# Mutational analysis of a minibinder against a phage tail protein

The target was a phage tail protein from Pseudomonadota.

Target sequence: MSVDFRKRLLGANDIKVQPIEVPEWGGTWYVRVLSGRDREAFEEALSAEQRMKNFRIRFLILAICDENGAKVFDQSDVDFLGDRNSVVINRVFEQAWTINAFTKEAVDALGEDSPADPSGDSSSASPSA

Starting binder sequence: MDEREKELEKLSDDPDDSELLEEFREIGRLLKEAADYIKKRIEEEGEEIPKEEIEQLIENLRWIARLEEILYEELKEELEKRKKS

Structure prediction before any mutation:
């Protein structure tokens, strides 16, 4: 086996990474869909009193990534992120949450140039129909 | 709202406790938004939604509901501890 299966999977860009714009943070940032392991880690974080106060920030630590889906922050960054402008943090959280709480198709529909299009039925044979 | 939020409000006497309660309210709001989104999709698209997508949406709701329950239990325990100190 000359090809690293893990490396091939990453090269296929199987990690669903969505760009978001955060002008206050210098431009484009990236958000990923949490894996099952990430969701379990987030649940564990909520079980500690100090971590409960920062559930939005602890979620963002897991969701914000580089363009390849690699984590950018870790748990030592809670205070750093907590000192950011709360309006900006909440806006970034809402976008990252939407990406994670809805399917990728729903996120694509929200983020594409189709304004509030609830389906692919608005055009003729576009969805293969 | 539900009885859990009302119970937490009764335990929250201090302005500092309001931040903890706000976190519970936020996750409850997020759960409602996700559920409303799914309901809207089903009403508007119905059988055209792929089965795998519906299953993913339901799994996401289950996850959010689990987070809400975890947060409720931890906040209740913490607030009760603060009243006794």
């Amino acid at each position: 086996m000359s090809v690293d299966f893990r490396k091939r999977l990453l090269g296929a860009n199987d990690i669903k990474v969505q760009p978001i714009e955060v002008p206050e943070w210098g431009g484009t940032w990236y958000v990923r869909v949490l894996s099952g392991r990430d969701r379990e880690a987030f649940e564990e974080a909520l079980s500690a009193e100090q971590r409960m106060k920062n559930f939005r920030i602890r979620f963002l630590i897991l969701a914000i990534c580089d363009e390849n889906g690699a984590k950018v922050f870790d748990q030592s960054d809670v205070d750093f992120l907590g000192d950011r402008n709360s309006v900006v943090i909440n806006r970034v959280f809402e976008q990252a949450w939407t990406i994670n709480a809805f399917t990728k198709e729903a996120v694509d529909a929200l983020g594409e140039d189709s304004p509030a299009d609830p389906s692919g039925d608005s055009s003729s044979a576009s969805p293969s129909a | 709202m539900d009885e859990r939020e009302k119970e937490l409000e009764k335990l929250s006497d201090d302005p500092d406790d309001s931040e903890l309660l706000e976190e519970f309210r936020e996750i409850g709001r997020l759960l409602k938004e996700a559920a409303d989104y799914i309901k809207k999709r089903i009403e508007e698209e119905g059988e055209e939604i792929p089965k795998e997508e519906i299953e993913q949406l339901i799994e996401n709701l289950r996850w959010i509901a689990r987070l809400e329950e975890i947060l409720y239990e931890e906040l209740k325990e913490e607030l009760e501890k603060r009243k006794k100190s």

All structures and outcomes described here were computational predictions, and none was confirmed by experiment.

## Trial 1: Lys29, Trp59 and Met67

Introduced into the starting binder, lysine in place of Arg29, tryptophan in place of Glu59 and methionine in place of Leu67 were a large setback for predicted binding. Trp59 lay against the target's Arg39, but Lys29 did not keep the salt bridge to target Glu94, and Met67 lost touch with target Trp97. Either loss could have contributed.

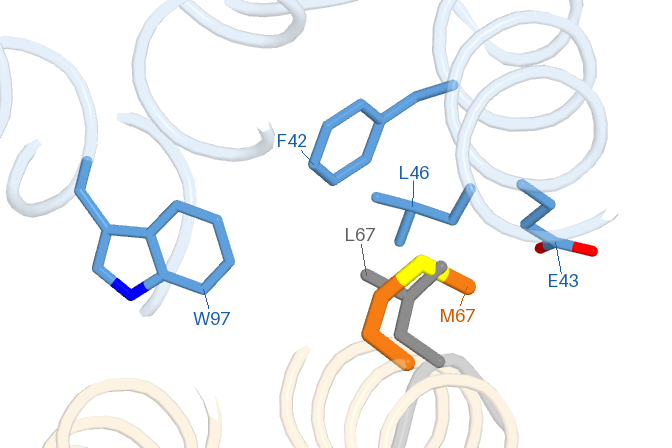
Methionine in place of Leu67 beside target Phe42, Glu43, Leu46 and Trp97, with the old side chain gray, the new orange and target residues blue. These views use one predicted model apiece and draw its polar contacts as dashes; some don't hold up in repeat predictions, and the text doesn't count them.

## Trial 2: Met20 and Tyr57

With methionine in place of Leu20 and tyrosine in place of Leu57, the binder was predicted to bind about equally well. Met20 exchanged the target's Lys53 for Met52, while Tyr57 covered target Phe102 and Thr103 as leucine had, suggesting room for a ring. The binder's Glu23 lost its salt bridge to target Arg56. The starting design remained the incumbent.

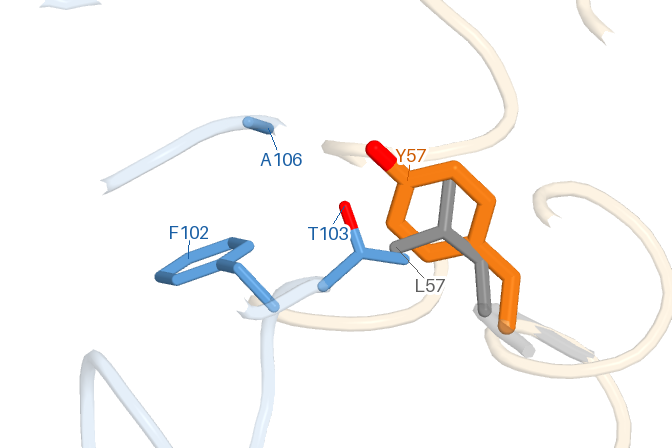
Tyrosine in place of Leu57, with target Phe102, Thr103 and Ala106.

## Trial 3: Phe26, Thr45 and Tyr66

Phenylalanine in place of Glu26, threonine in place of Glu45 and tyrosine in place of Arg66 yielded a looser binder in the model. Phe26 removed a like-charge pairing with the target's Glu94 and rested against that residue and Phe93. Position 45 stayed outside the interface. However, uncharged Tyr66 could not preserve the salt bridge to target Glu43, and the binder's Glu53 left target Thr103, losses that may have outweighed the gain.

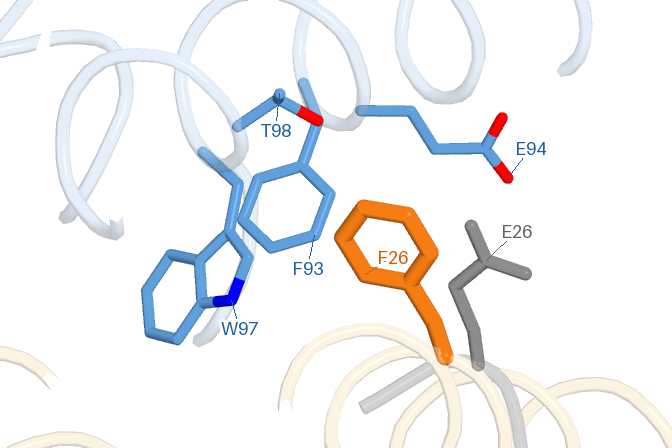
Phenylalanine in place of Glu26 near target Phe93, Glu94, Trp97 and Thr98, with the old binder laid onto the new pose.

## Trial 4: Phe30, Asn41 and Tyr60

When phenylalanine in place of Leu30, asparagine in place of Arg41 and tyrosine in place of Asn60 were present, the binder's predicted hold loosened. Phe30 kept the target's Phe93 and Trp97 as neighbours, and position 41 gave up only marginal contact. Asn60 had hydrogen-bonded to target Arg39 and the backbone of Ala101, whereas tyrosine merely leaned on Arg39, plausibly because it was too long to reproduce the amide's bonds.

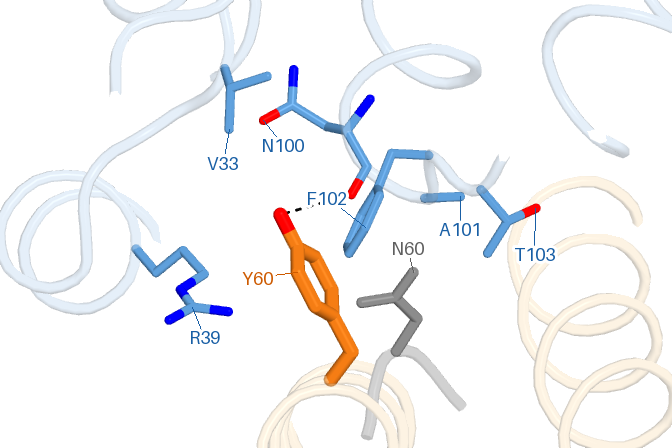
Tyrosine in place of Asn60, with target Arg39 and Asn100 to Thr103.

## Trial 5: Val70 and Val71

The variant with valine in place of both Ile70 and Leu71 underperformed the incumbent in predicted binding. On the target, Val70 still reached Leu46 but no longer Glu43, and Val71 retained Met52. The shorter side chains probably filled this part of the interface less completely.

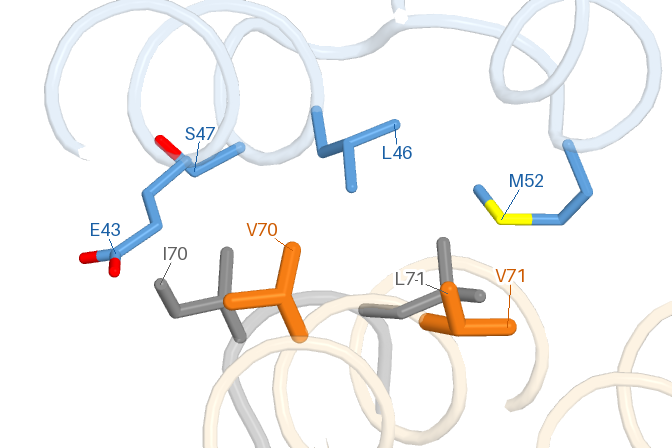
Valine in place of Ile70 and Leu71, with target Glu43, Leu46, Ser47 and Met52.

## Trial 6: Lys63 and Met64

Our model estimated that lysine in place of Trp63 and methionine in place of Ile64 greatly diminished binding. No reliable complex emerged, so new contacts could not be read. Trp63 had lain against the target's Arg39, Phe42 and Trp97 and hydrogen-bonded to Glu43, and Ile64 had also touched Trp97. A flexible, charged lysine would be expected to suit these aromatic surroundings poorly.

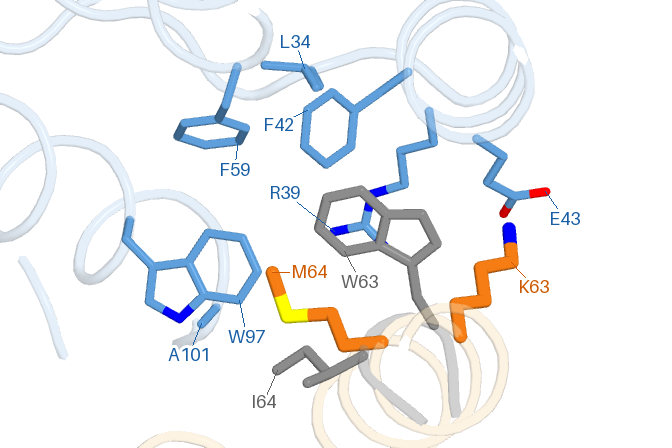
Lysine in place of Trp63 and methionine in place of Ile64, laid onto the earlier pose near target Arg39, Phe42, Glu43 and Trp97.

## Trial 7: Gln19 and Gly60

Glutamine in place of Glu19 and glycine in place of Asn60 were a severe setback for predicted binding. The model could not place the binder with confidence. Since Glu19 had only grazed the target's Lys53, the likelier cause was glycine, which removed the hydrogen-bonding amide and tends to destabilize helices.

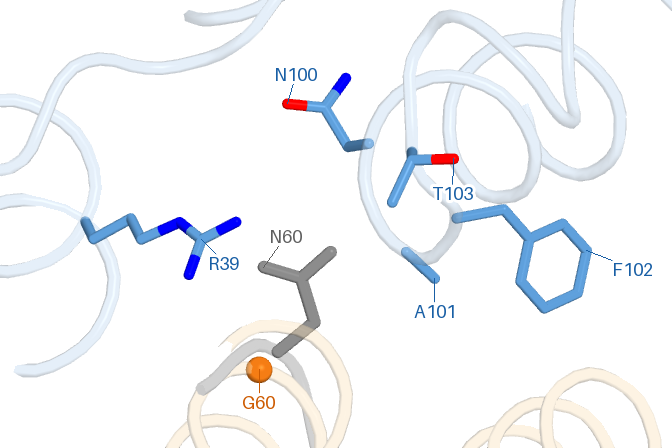
Glycine in place of Asn60, laid onto the earlier pose near target Arg39, Asn100 and Ala101.

## Trial 8: Ser26 and Val45

With serine in place of Glu26 and valine in place of Glu45, the binder was predicted to bind better. Ser26, on the second helix, replaced the like-charge pairing at the target's Glu94 with a hydrogen bond to its Arg56. Val45 made no lasting contact, although the binder's Ile38 now reached target Phe102. Serine offered the more direct explanation, but was not tested alone. Both mutations were carried forward in the new incumbent.

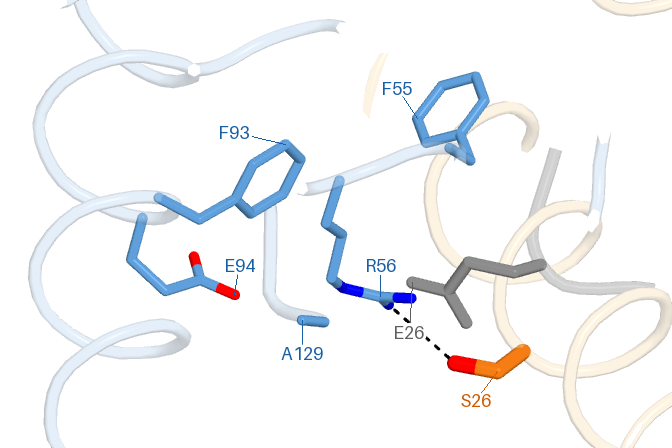
Serine in place of Glu26, with target Phe55, Arg56, Phe93 and Glu94.

## Trial 9: Phe30, Phe63 and Asn74

Phenylalanine in place of both Leu30 and Trp63, with asparagine in place of Glu74, yielded a much looser binder in the model. Phe30 lost the target's Phe55 and Trp97. Phe63, smaller than tryptophan and without its ring NH, lost target Phe59, Asn100 and the hydrogen bond to Glu43. Asn74 traded contact with target Met52 for a hydrogen bond to the Leu46 backbone. The reduced aromatic packing was a plausible cause.

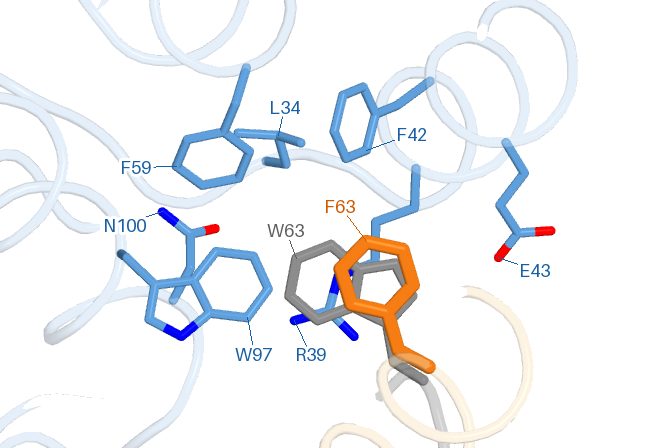
Phenylalanine in place of Trp63, with target Arg39, Phe42, Glu43, Phe59, Trp97 and Asn100.

## Trial 10: Phe38 and Trp70

Once phenylalanine in place of Ile38 and tryptophan in place of Ile70 were present, the predicted hold loosened sharply. The binder shifted, Phe38 lost the target's Phe102, and Trp70 kept target Leu46 but not Glu43. The rings may have been too bulky for sites that isoleucine had fitted.

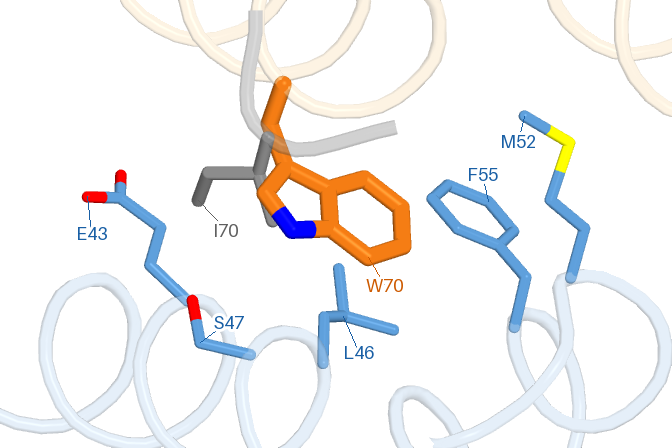
Tryptophan in place of Ile70, with target Glu43, Leu46, Ser47 and Met52.

## Trial 11: Val38, Lys64 and Val70

The variant with valine in place of Ile38, lysine in place of Ile64 and valine in place of Ile70 fell far below the incumbent in predicted binding. Its placement was uncertain. The valines shortened side chains that had met the target's Phe102 and Leu46, while lysine brought a charge near target Ala101. Any of these could have weakened the nonpolar packing.

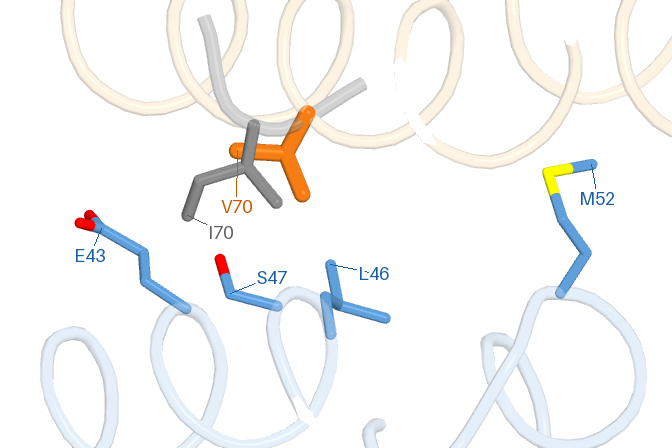
Valine in place of Ile70, with target Glu43, Leu46, Ser47 and Met52.

## Trial 12: Phe34 and Tyr74

Our model estimated that phenylalanine in place of Ala34 and tyrosine in place of Glu74 strongly diminished binding. Phe34 pressed against the target's Ala101 and Phe102, which alanine had only brushed, and Tyr74 added target Arg51 to its Met52 contact. Yet the binder moved, and its Ile27, Ile38 and Gln56 lost contacts, suggesting that added bulk displaced existing packing.

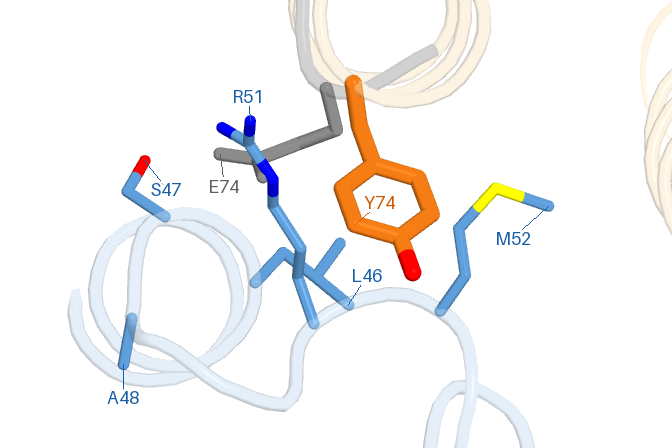
Tyrosine in place of Glu74, with target Leu46, Ser47, Arg51 and Met52.

## Trial 13: Tyr30 and Tyr66

Tyrosine in place of both Leu30 and Arg66 was a major setback for predicted binding. Tyr30 kept the target's Phe93 and Trp97 but lost Phe55, and the binder shifted, withdrawing its Phe24 and Ile27 from target Met52. As in trial 3, Tyr66 forfeited the salt bridge to target Glu43, consistent with a preference for positive charge there.

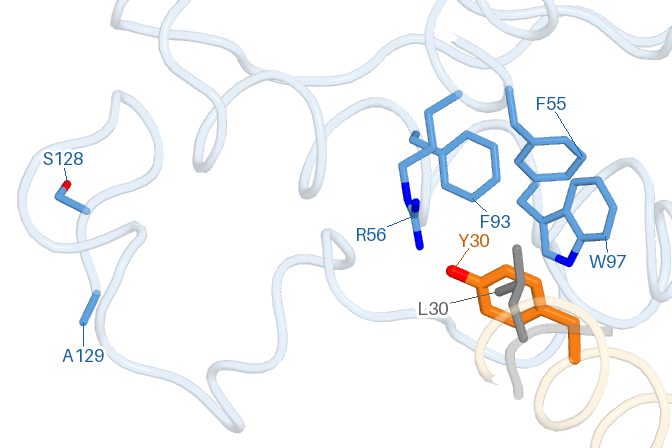
Tyrosine in place of Leu30, with target Phe55, Arg56, Phe93 and Trp97.

## Trial 14: Glu16, Arg37 and Asn74

With glutamate in place of Asp16, arginine in place of Tyr37 and asparagine in place of Glu74, the binder was predicted to bind better. Position 16 stayed clear of the target, and Arg37 retained target Phe102 while losing Leu110. Asn74 left target Met52, hydrogen-bonded to the Leu46 backbone and lay against Gln50. Its amide can donate a bond that glutamate cannot, which may have helped, although Asn74 had not rescued trial 9. All three mutations passed into the new incumbent.

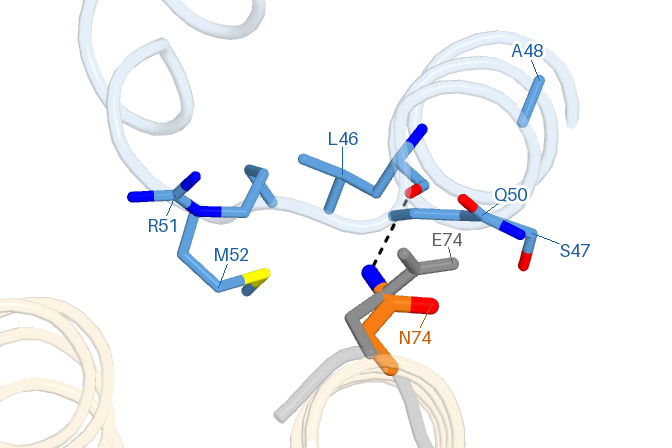
Asparagine in place of Glu74, with target Leu46, Gln50, Arg51 and Met52.

## Trial 15: Glu20 and Phe30

Glutamate in place of Leu20 and phenylalanine in place of Leu30 yielded a binder predicted to be roughly equivalent to the incumbent. Where leucine had simply touched the target's Arg51, Glu20 formed a salt bridge, and it also hydrogen-bonded to the target's Met52 backbone. Phe30 lost target Phe55. Gain and loss may have cancelled, and neither mutation was retained.

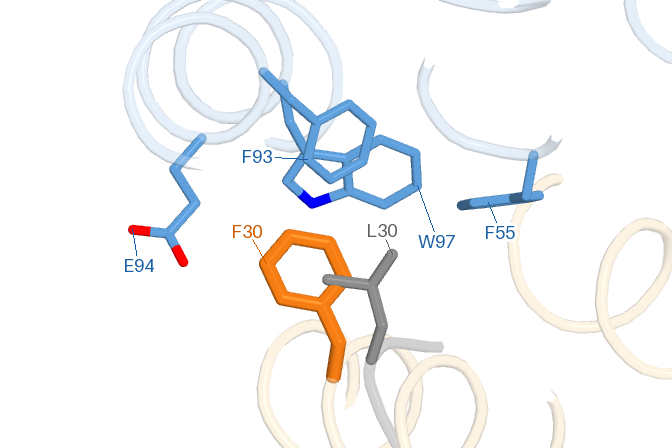
Phenylalanine in place of Leu30, with target Phe55, Phe93, Glu94 and Trp97.

## Trial 16: Phe30 and Ile34

When phenylalanine in place of Leu30 was paired with isoleucine in place of Ala34, the predicted hold loosened. Phe30 again lacked the target's Phe55, and Ile34 gave up alanine's packing against target Trp97 for glancing contacts nearby. Enlarging residues a helical turn apart may have crowded this surface.

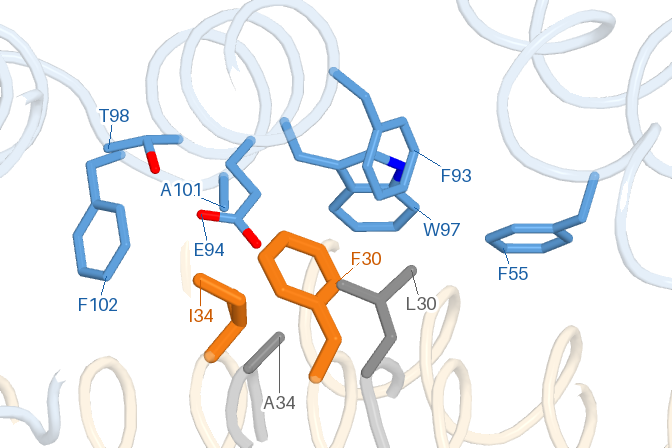
Phenylalanine in place of Leu30 and isoleucine in place of Ala34, with target Phe55, Phe93, Trp97 and Phe102.

## Trial 17: Ile34, Gly62 and Phe63

The variant with isoleucine in place of Ala34, glycine in place of Arg62 and phenylalanine in place of Trp63 greatly underperformed the incumbent in predicted binding. Ile34 kept the target's Trp97 this time, but Phe63 repeated its losses from trial 9. Position 62 had no stable target contact before or after, although glycine may have weakened the third helix.

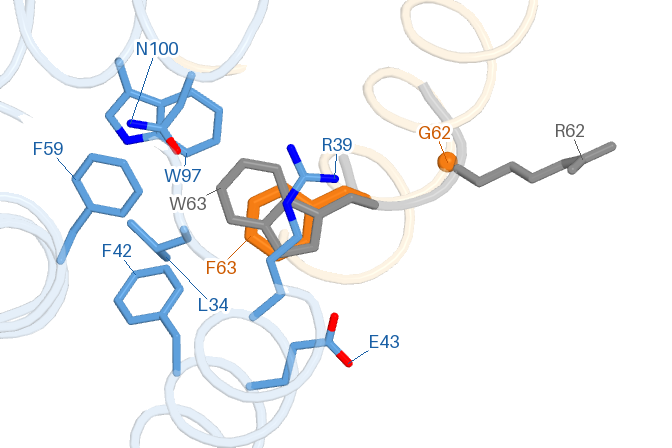
Phenylalanine in place of Trp63 and glycine in place of Arg62, with target Arg39, Phe42, Glu43, Phe59 and Trp97.

## Trial 18: Asp30, Gln53 and Met67

Our model estimated that aspartate in place of Leu30, glutamine in place of Glu53 and methionine in place of Leu67 sharply diminished binding. Asp30 abandoned the target's aromatic patch for a salt bridge with its Arg56, and Gln53 lost the hydrogen bonds to target Thr103 and the Ala106 backbone. Met67 added target Phe55 and Trp97 to its Phe42 contact, apparently without compensating.

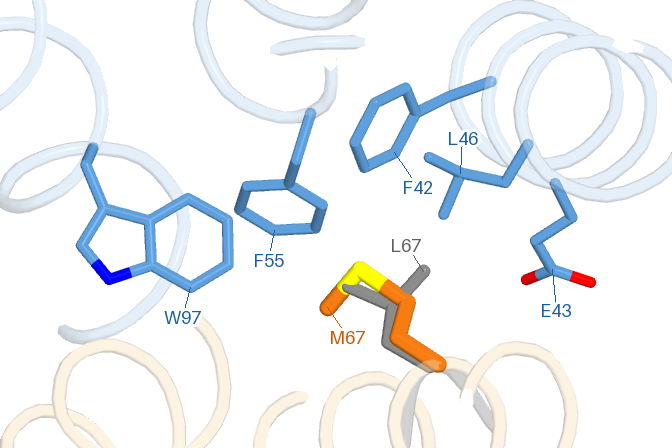
Methionine in place of Leu67, with target Phe42, Leu46, Phe55 and Trp97.

## Trial 19: Gly23 and Val70

Glycine in place of Glu23 and valine in place of Ile70 were a large setback for predicted binding. No dependable arrangement was found. Glu23 had formed a salt bridge with the target's Arg51 and hydrogen bonds to the backbone of its Met52 and Lys53. Glycine could supply none of these, probably compounding the shortening at position 70.

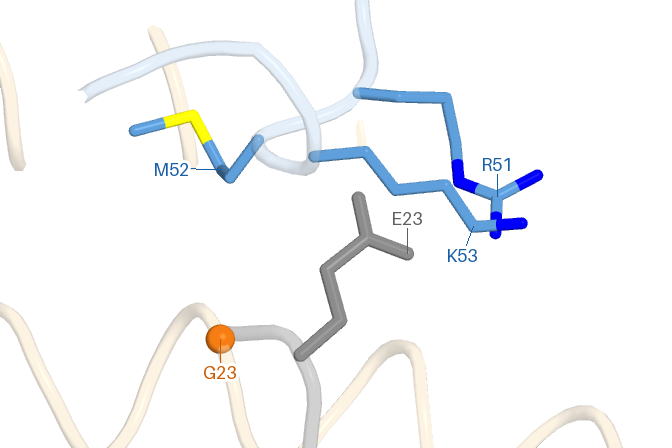
Glycine in place of Glu23, laid onto the earlier pose near target Arg51, Met52 and Lys53.

## The final design

The trial 14 variant was the best overall, carrying Glu16, Ser26, Arg37, Val45 and Asn74. It was predicted to bind far better than the starting design, and its interface was modelled with confidence.

Final binder sequence: MDEREKELEKLSDDPEDSELLEEFRSIGRLLKEAADRIKKRIEEVGEEIPKEEIEQLIENLRWIARLEEILYENLKEELEKRKKS

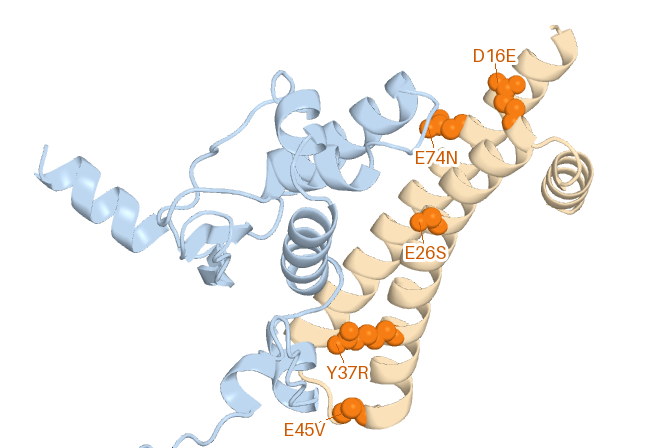
The final complex, with the target pale blue, the binder pale orange and side chains differing from the start as orange spheres.

## What the predictions favored

Because mutations were tested in groups, these preferences remain inferences. At the centre, the predictions favored tryptophan at binder position 63, set among the target's Phe42, Phe59 and Trp97 and hydrogen-bonded to its Glu43. Around it, they favored moderately sized aliphatic residues at binder positions 30, 38, 64, 67, 70 and 71, and a small one at 34.

Polar binder residues secured the margins: Glu23 at the target's Arg51–Lys53 loop, Glu53 at its Thr103, Asn60 at its Arg39 and Ala101, and Arg66 at its Glu43. The improved designs added a small, neutral residue at binder position 26, near the target's Glu94, and a hydrogen-bond donor at 74, facing its Leu46 backbone.

Tyrosine at binder position 57 and methionine or glutamate at 20 appeared to be tolerated. The predictions argued against replacing Trp63, changing the size of Ile70, adding bulk at 34 or 38, placing charge at 30 or 64, and putting glycine into the contacting helices.